Fitting an antibody to a bacterial HPt domain

How do you grip a helical surface where oily side chains sit among charged ones? A binder must cover leucine, valine and phenylalanine while accommodating arginine, lysine and glutamate close by. That is the problem posed by our target, a bacterial HPt domain-containing protein.

Target sequence: MITVDKLNTFGANTAEGLARCFGNEALYLKLVATIPGEGNFDKLKDSIAAKDKKNAFEAAHALKGVLGNLSLTPIYTPVAEITELLRSETDMDYKSLLGTILEKKDELSRLCAD

Starting antibody Fv: VH: EVQLQQSGPELVKPGASVKMSCKASGYNSTFYFMHWVKQKPGQGLEWIGYILMLFDETKYNEKFKGKATLTSDKSSSTAYMELSSLTSEDSAVYYCARFNDHGYWGQGTLVTVSA VL: DIVMTQSPATLSVTPGDRVSLSCRASQSIGNKLHWYRQKSHESPRLLIKYASTLQSGIPSRFSGSGSGSDFTLSINSVEPEDVGVYYCQNLYTSVLTFGSGTKLEIK

Here is the predicted structure of the unmutated complex.
Amino acid sequence: MITVDKLNTFGANTAEGLARCFGNEALYLKLVATIPGEGNFDKLKDSIAAKDKKNAFEAAHALKGVLGNLSLTPIYTPVAEITELLRSETDMDYKSLLGTILEKKDELSRLCAD
Amino acid sequence: EVQLQQSGPELVKPGASVKMSCKASGYNSTFYFMHWVKQKPGQGLEWIGYILMLFDETKYNEKFKGKATLTSDKSSSTAYMELSSLTSEDSAVYYCARFNDHGYWGQGTLVTVSA
Amino acid sequence: DIVMTQSPATLSVTPGDRVSLSCRASQSIGNKLHWYRQKSHESPRLLIKYASTLQSGIPSRFSGSGSGSDFTLSINSVEPEDVGVYYCQNLYTSVLTFGSGTKLEIK
């Protein structure tokens, strides 16, 4: 079961996230719990594997929005970075940055499962 | 680009109901609170309530319970507000808004209640 | 409900004046306060978020200060485009409330 304390230890800025939920902690935690199942993580992974920078950008940009709203900083930061690299269509290997994103998403998933 | 597009003005009779819409675009609207605000001519802003589409979670100002009903259609990214048992006190501009870090507002829907 | 009290109700100024608009909450709300300006026939526009953070695209002549229950919006050199009604908004609890507004006029 996810808690504010576990999210703070994970590195989320829960003060900001709670403020965007008008102090409703239960609703904030319920929103956070939906993030591991966000389909755009798979879309991002698949699009990078297919070298489809446009679809990869769309997935990353959508993820950046929801992660920022909930202040999930450990996932948000590398997602924001990959979003800007994809926006500019930078010719590079995205695997390392994608790996960081998916590792942090999986860490959150384990916290939500407990 | 975030945009909140509201339905057009309504001229209605006392005792009737009216349902207005607010279509969100440019972001994942189901994940954010959609607020509704009333402003009578020449007067201030009154918060009516919110809906969070993802969970169909609503919260109302006590003053508007029984007057306003908030609903949504997630597939069209549209929030709705229905006002019932209309009186001249309901004549106002009604805004939808997103109050997070950017402060997005719709253009407003004018409701005029006239015999 | 948290009552937000704004003063003065109307403020008439000359361009270039420094002005301060007051907003007081009926209880402590931390920094959970936004400031808006509404020009005639327009939707409100966010100026200051969370008491003191300037919204992107808003001129630096605007600033916000205060916490707890007493808040101030300052304009360090008023311009003619600043005419409008200024509202503070409580966001501390899930029942949001607005102040009654301060109308800013140019002489």

H: and L: mark the binder's heavy and light chains, each numbered sequentially, and residues without a prefix belong to the target. Every structure and binding effect here is a computed estimate, with nothing measured. Each mutant builds on the running best, initially the starting antibody, and is compared with it.

In the third heavy-chain loop, H:D101 forms a salt bridge with R20. What's the verdict on H:D101N?

Prediction: unfavourable, with weaker binding. Asparagine barely reaches R20, and a new hydrogen bond from H:N100 to N69 does not compensate. The shape is similar, so the missing negative charge is the likely cause.

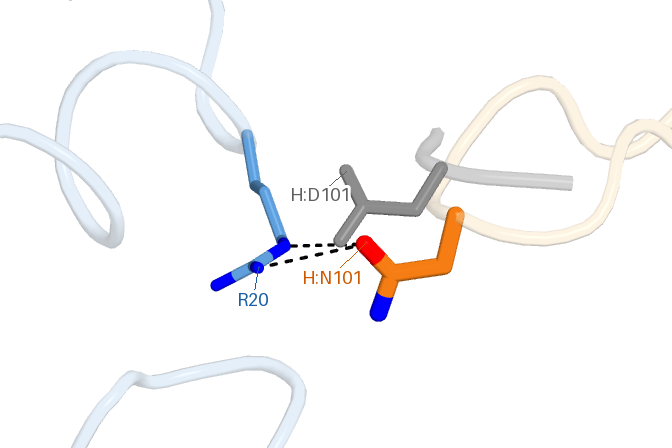
H:D101N beside R20, with the old side chain gray, the new one orange and target residues blue. These views use one predicted model apiece and draw its polar contacts as dashes; the text follows the consensus of the predictions, so the two can differ.

H:L54, in the second heavy-chain loop, grazes L31 and T34. Suppose we can only afford mutants that improve binding: does H:L54W qualify?

Prediction: it doesn't; binding drops sharply. No reliable bound arrangement emerges, so we can only suspect that tryptophan is too bulky against this helix.

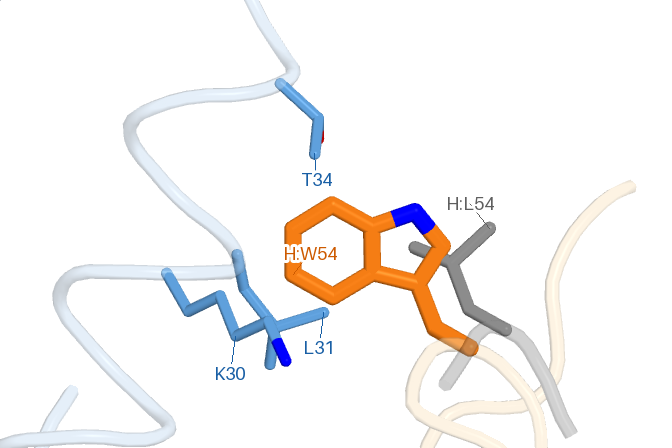
H:L54W overlaid on the earlier design's pose, near K30, L31 and T34.

Were the binder to carry H:L54I at that same lightly touching position, how would it fare?

Prediction: likely better, and it becomes the running best. Isoleucine packs against T34, while H:N28 gains contact with V66. Branching nearer the backbone may bring the same nonpolar volume closer to the helix.

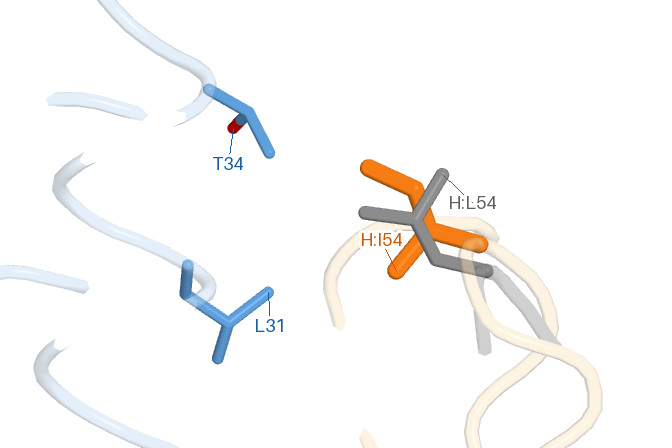
H:L54I with L31 and T34.

H:F31, in the first heavy-chain loop, rests on L31 and V66, and its backbone hydrogen-bonds to N69. L:S94 just brushes F22. What about H:F31Y/L:S94T?

Prediction: favourable; binding improves, and both mutations stay. Tyrosine lies against I35, E38 and V66, while threonine only skims C21, F22 and N24. A ring with a polar tip plausibly suits this boundary between oily and charged surface, though we cannot divide the credit.

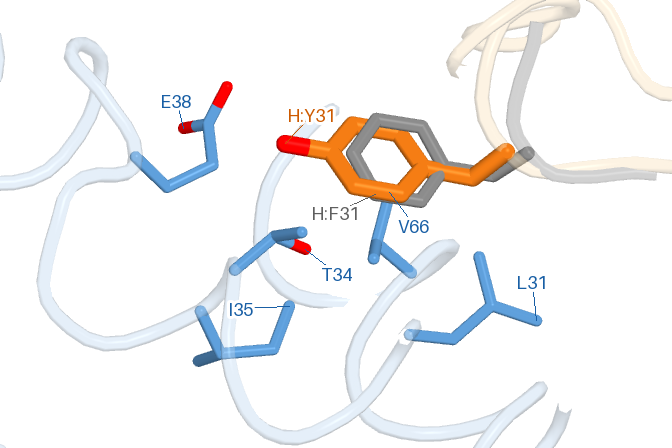
H:F31Y with L31, T34, I35, E38 and V66.

H:Y32 hydrogen-bonds to the G65 backbone and leans on N69, while H:I54 meets T34. Does H:Y32H/H:I54V earn a place?

Prediction: no; binding falls steeply. Histidine keeps N69 but loses the hydrogen bond, and valine gives up T34, scarcely touching L31. H:Y31 leaves E38, although H:Y27 and H:N28 find new contacts around A62. Either shortened side chain could be responsible.

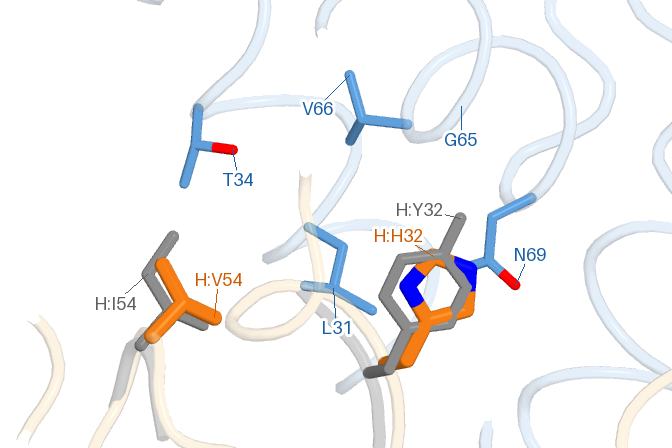
H:Y32H/H:I54V with L31, T34, G65, V66 and N69.

H:F55 lies across K30, L31 and T34, and L:T94 sits loosely by C21, F22 and N24. How would H:F55Y/L:T94Q compare?

Prediction: likely far worse. Tyrosine hydrogen-bonds to the K30 backbone but loses T34, and glutamine hydrogen-bonds to N24. H:Y31 trades packing on E38 for a hydrogen bond, and L:Y50 leaves A19. Polar groups must shed water to pair up, so these bonds may not repay the lost packing.

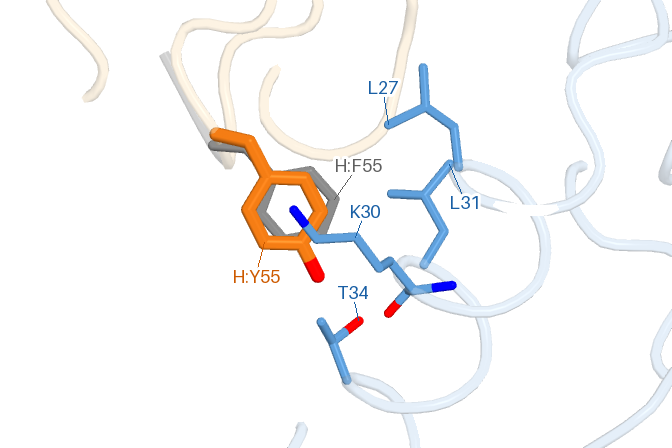
H:F55Y with L27, K30, L31 and T34.

H:Y50 hardly touches L27, and H:F55 still covers K30, L31 and T34. What's your call on H:Y50E/H:F55Y?

Prediction: very unfavourable, with no dependable bound structure. A charge near oily L27 could be costly. Tyrosine at H:55 is also suspect, being common to this mutant and the previous one, but neither isolates it.

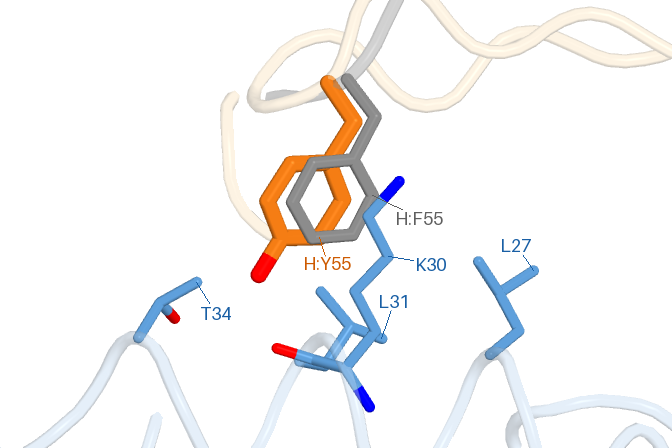
H:F55Y overlaid on the earlier design's pose, near L27, K30, L31 and T34.

In the first light-chain loop, L:K32 packs against A19. Is L:K32L worth keeping?

Prediction: it isn't; binding goes down. Leucine still meets A19, but L:Y50 no longer does. That small change does not clearly explain the decline.

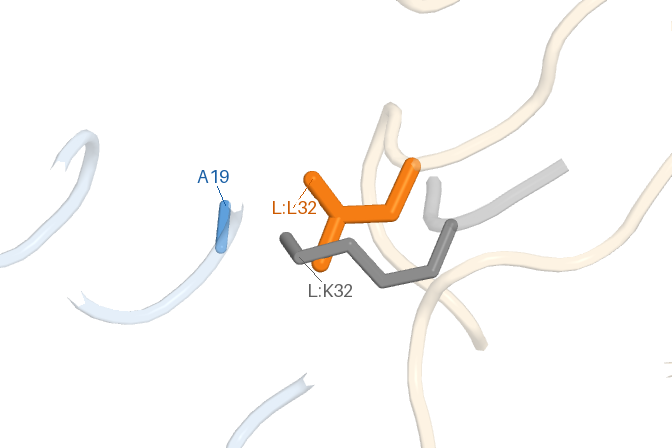
L:K32L beside A19.

L:L91, in the third light-chain loop, touches F22. How would the binder fare with L:L91F?

Prediction: likely worse. Phenylalanine meets F22 too, and adds no new partner. Crowding is possible, but the contacts leave the reason open.

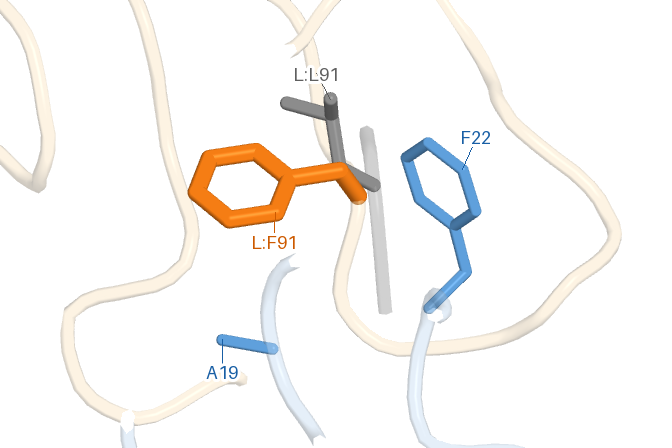
L:L91F with A19 and F22.

Return to H:F55, on K30, L31 and T34, and add L:V95, which makes no lasting target contact. What's the verdict on H:F55L/L:V95P?

Prediction: favourable; binding improves, giving a new running best. Leucine keeps K30 and L31, and proline stays off the target. H:Y32 gains packing and a backbone hydrogen bond at V66, and H:Y50 reaches F22, while L:Y50 loses A19 and L:L91 loses F22. A smaller side chain, a stiffer loop or both may let the antibody settle differently.

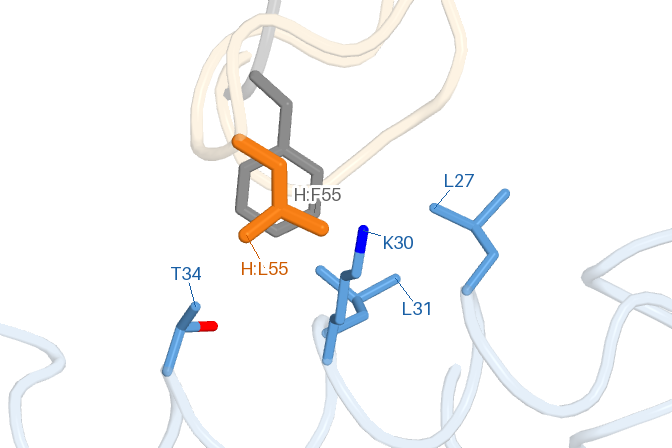
H:F55L with L27, K30, L31 and T34.

H:I54 still rests on T34. Does H:I54F make the cut?

Prediction: no; binding is much weaker. The ring keeps T34, but H:N28 loses its hydrogen bond to E38. H:Y31 gains one there while losing its packing on I35 and E38. As with tryptophan, bulk may be the trouble, here apparently disturbing the neighbouring loop.

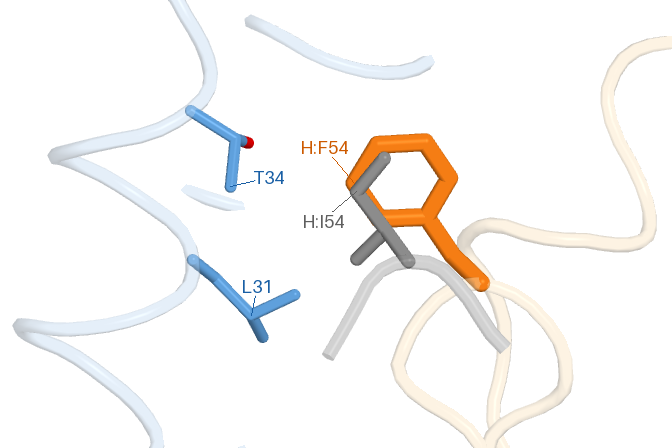
H:I54F with L31 and T34.

H:N28 hydrogen-bonds to E38 and touches V66. Where would H:N28F leave us?

Prediction: likely behind the running best. The ring spreads over E38, N40, A62 and V66 but cannot replace the hydrogen bond. H:Y31 also loses I35, and H:Y32 loses V66, so the new packing seems to come at the neighbours' expense.

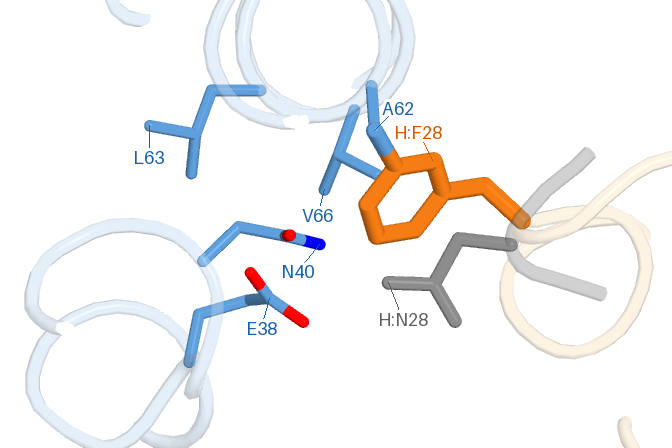
H:N28F with E38, N40, A62, L63 and V66.

H:E57 packs on L27 and forms a salt bridge with K30, while L:K32 touches A19. What do you make of H:E57D/L:K32L?

Prediction: neutral; binding is about unchanged, and the running best stands. L27 and A19 remain in contact, but the shorter aspartate loses the salt bridge, which may therefore matter little. L:K32L alone hurt an earlier design, so either the background matters or the two mutations offset each other.

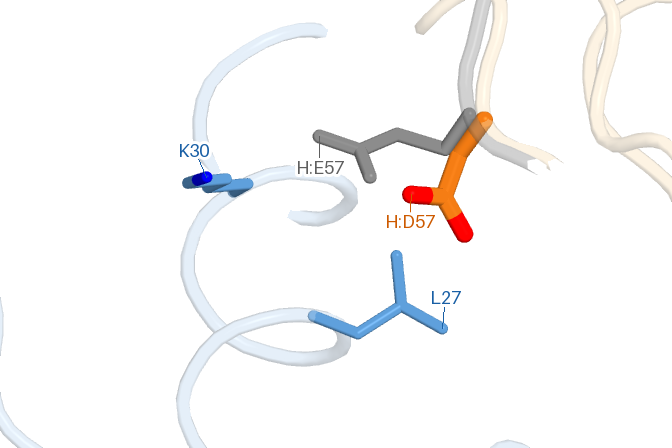
H:E57D with L27 and K30.

H:F33 contacts C21, F22 and L27, and H:N100 lies against R20, hydrogen-bonding to its backbone. Does H:F33Y/H:N100S qualify as an improvement?

Prediction: it doesn't; binding goes far down. Tyrosine loses C21, serine makes no lasting contact, and H:Y32 stops packing on V66. The hydroxyl may fit this oily patch poorly, serine may be too short, or both.

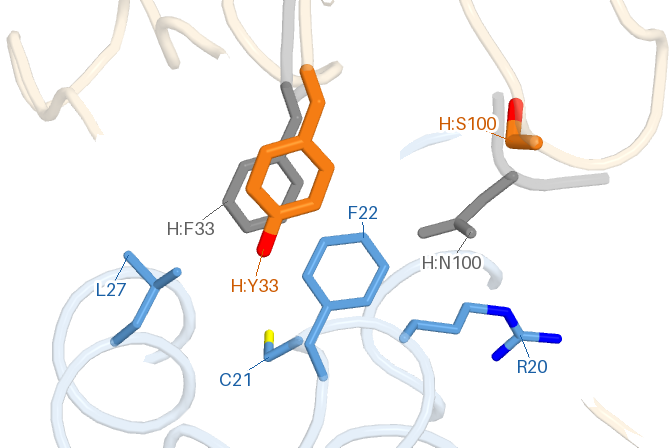
H:F33Y/H:N100S with R20, C21, F22 and L27.

L:S52, in the second light-chain loop, has no persistent contact with the target. How would L:S52T fare?

Prediction: likely on par, and it is not carried forward. Threonine stays clear of the target too, so its extra methyl presumably has nothing to cover.

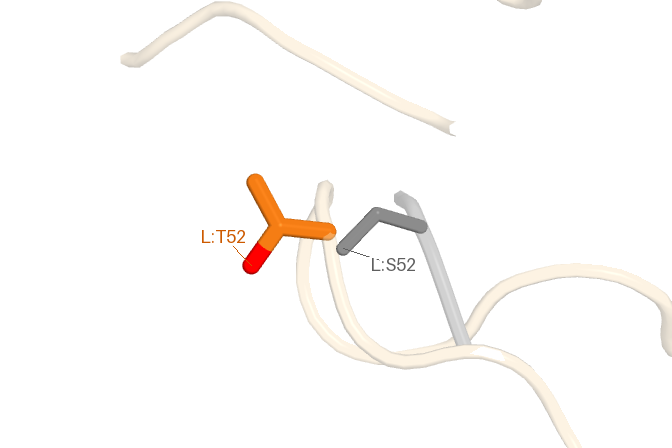
L:S52T, with no target residue near enough to draw.

The overall best carries H:F31Y/H:L54I/H:F55L/L:S94T/L:V95P. It is predicted to bind far better than the starting antibody, with a confidently modelled interface.

Final sequence: VH: EVQLQQSGPELVKPGASVKMSCKASGYNSTYYFMHWVKQKPGQGLEWIGYILMILDETKYNEKFKGKATLTSDKSSSTAYMELSSLTSEDSAVYYCARFNDHGYWGQGTLVTVSA VL: DIVMTQSPATLSVTPGDRVSLSCRASQSIGNKLHWYRQKSHESPRLLIKYASTLQSGIPSRFSGSGSGSDFTLSINSVEPEDVGVYYCQNLYTTPLTFGSGTKLEIK

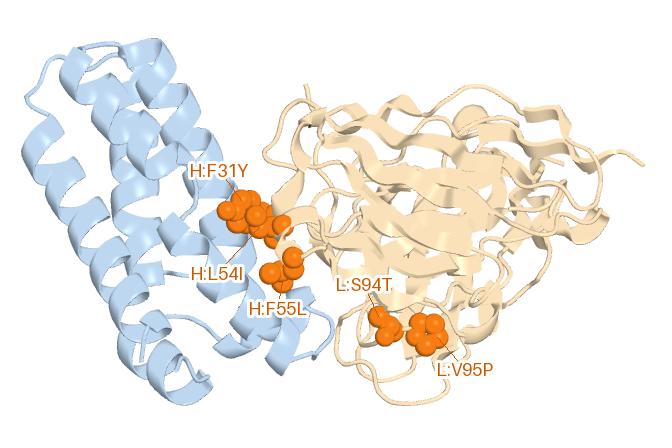
The final complex, with the target pale blue, the binder pale orange and the changed side chains as orange spheres.

So what does this target want? The predictions favor nonpolar side chains of moderate size along the L27 to T34 helix, with isoleucine at H:54 and leucines at H:52 and H:55. Around F22 they favor a cluster built from H:F33, H:H35, H:Y50, L:T94 and L:L96. Near E38 and the G65 to N69 stretch, the preferred design combines packing with hydrogen bonding through H:N28, H:Y31 and H:Y32. At R20 it keeps a negative charge at H:101 and an asparagine at H:100 that reaches the backbone.

The predictions discourage aromatic bulk at H:54, H:28 and L:91, and removing the charge at H:101. Tyrosine at H:55 also looks risky, though it appears only alongside other mutations. Above all, they favor protecting the fit of the whole loop over adding an isolated hydrogen bond or a larger ring.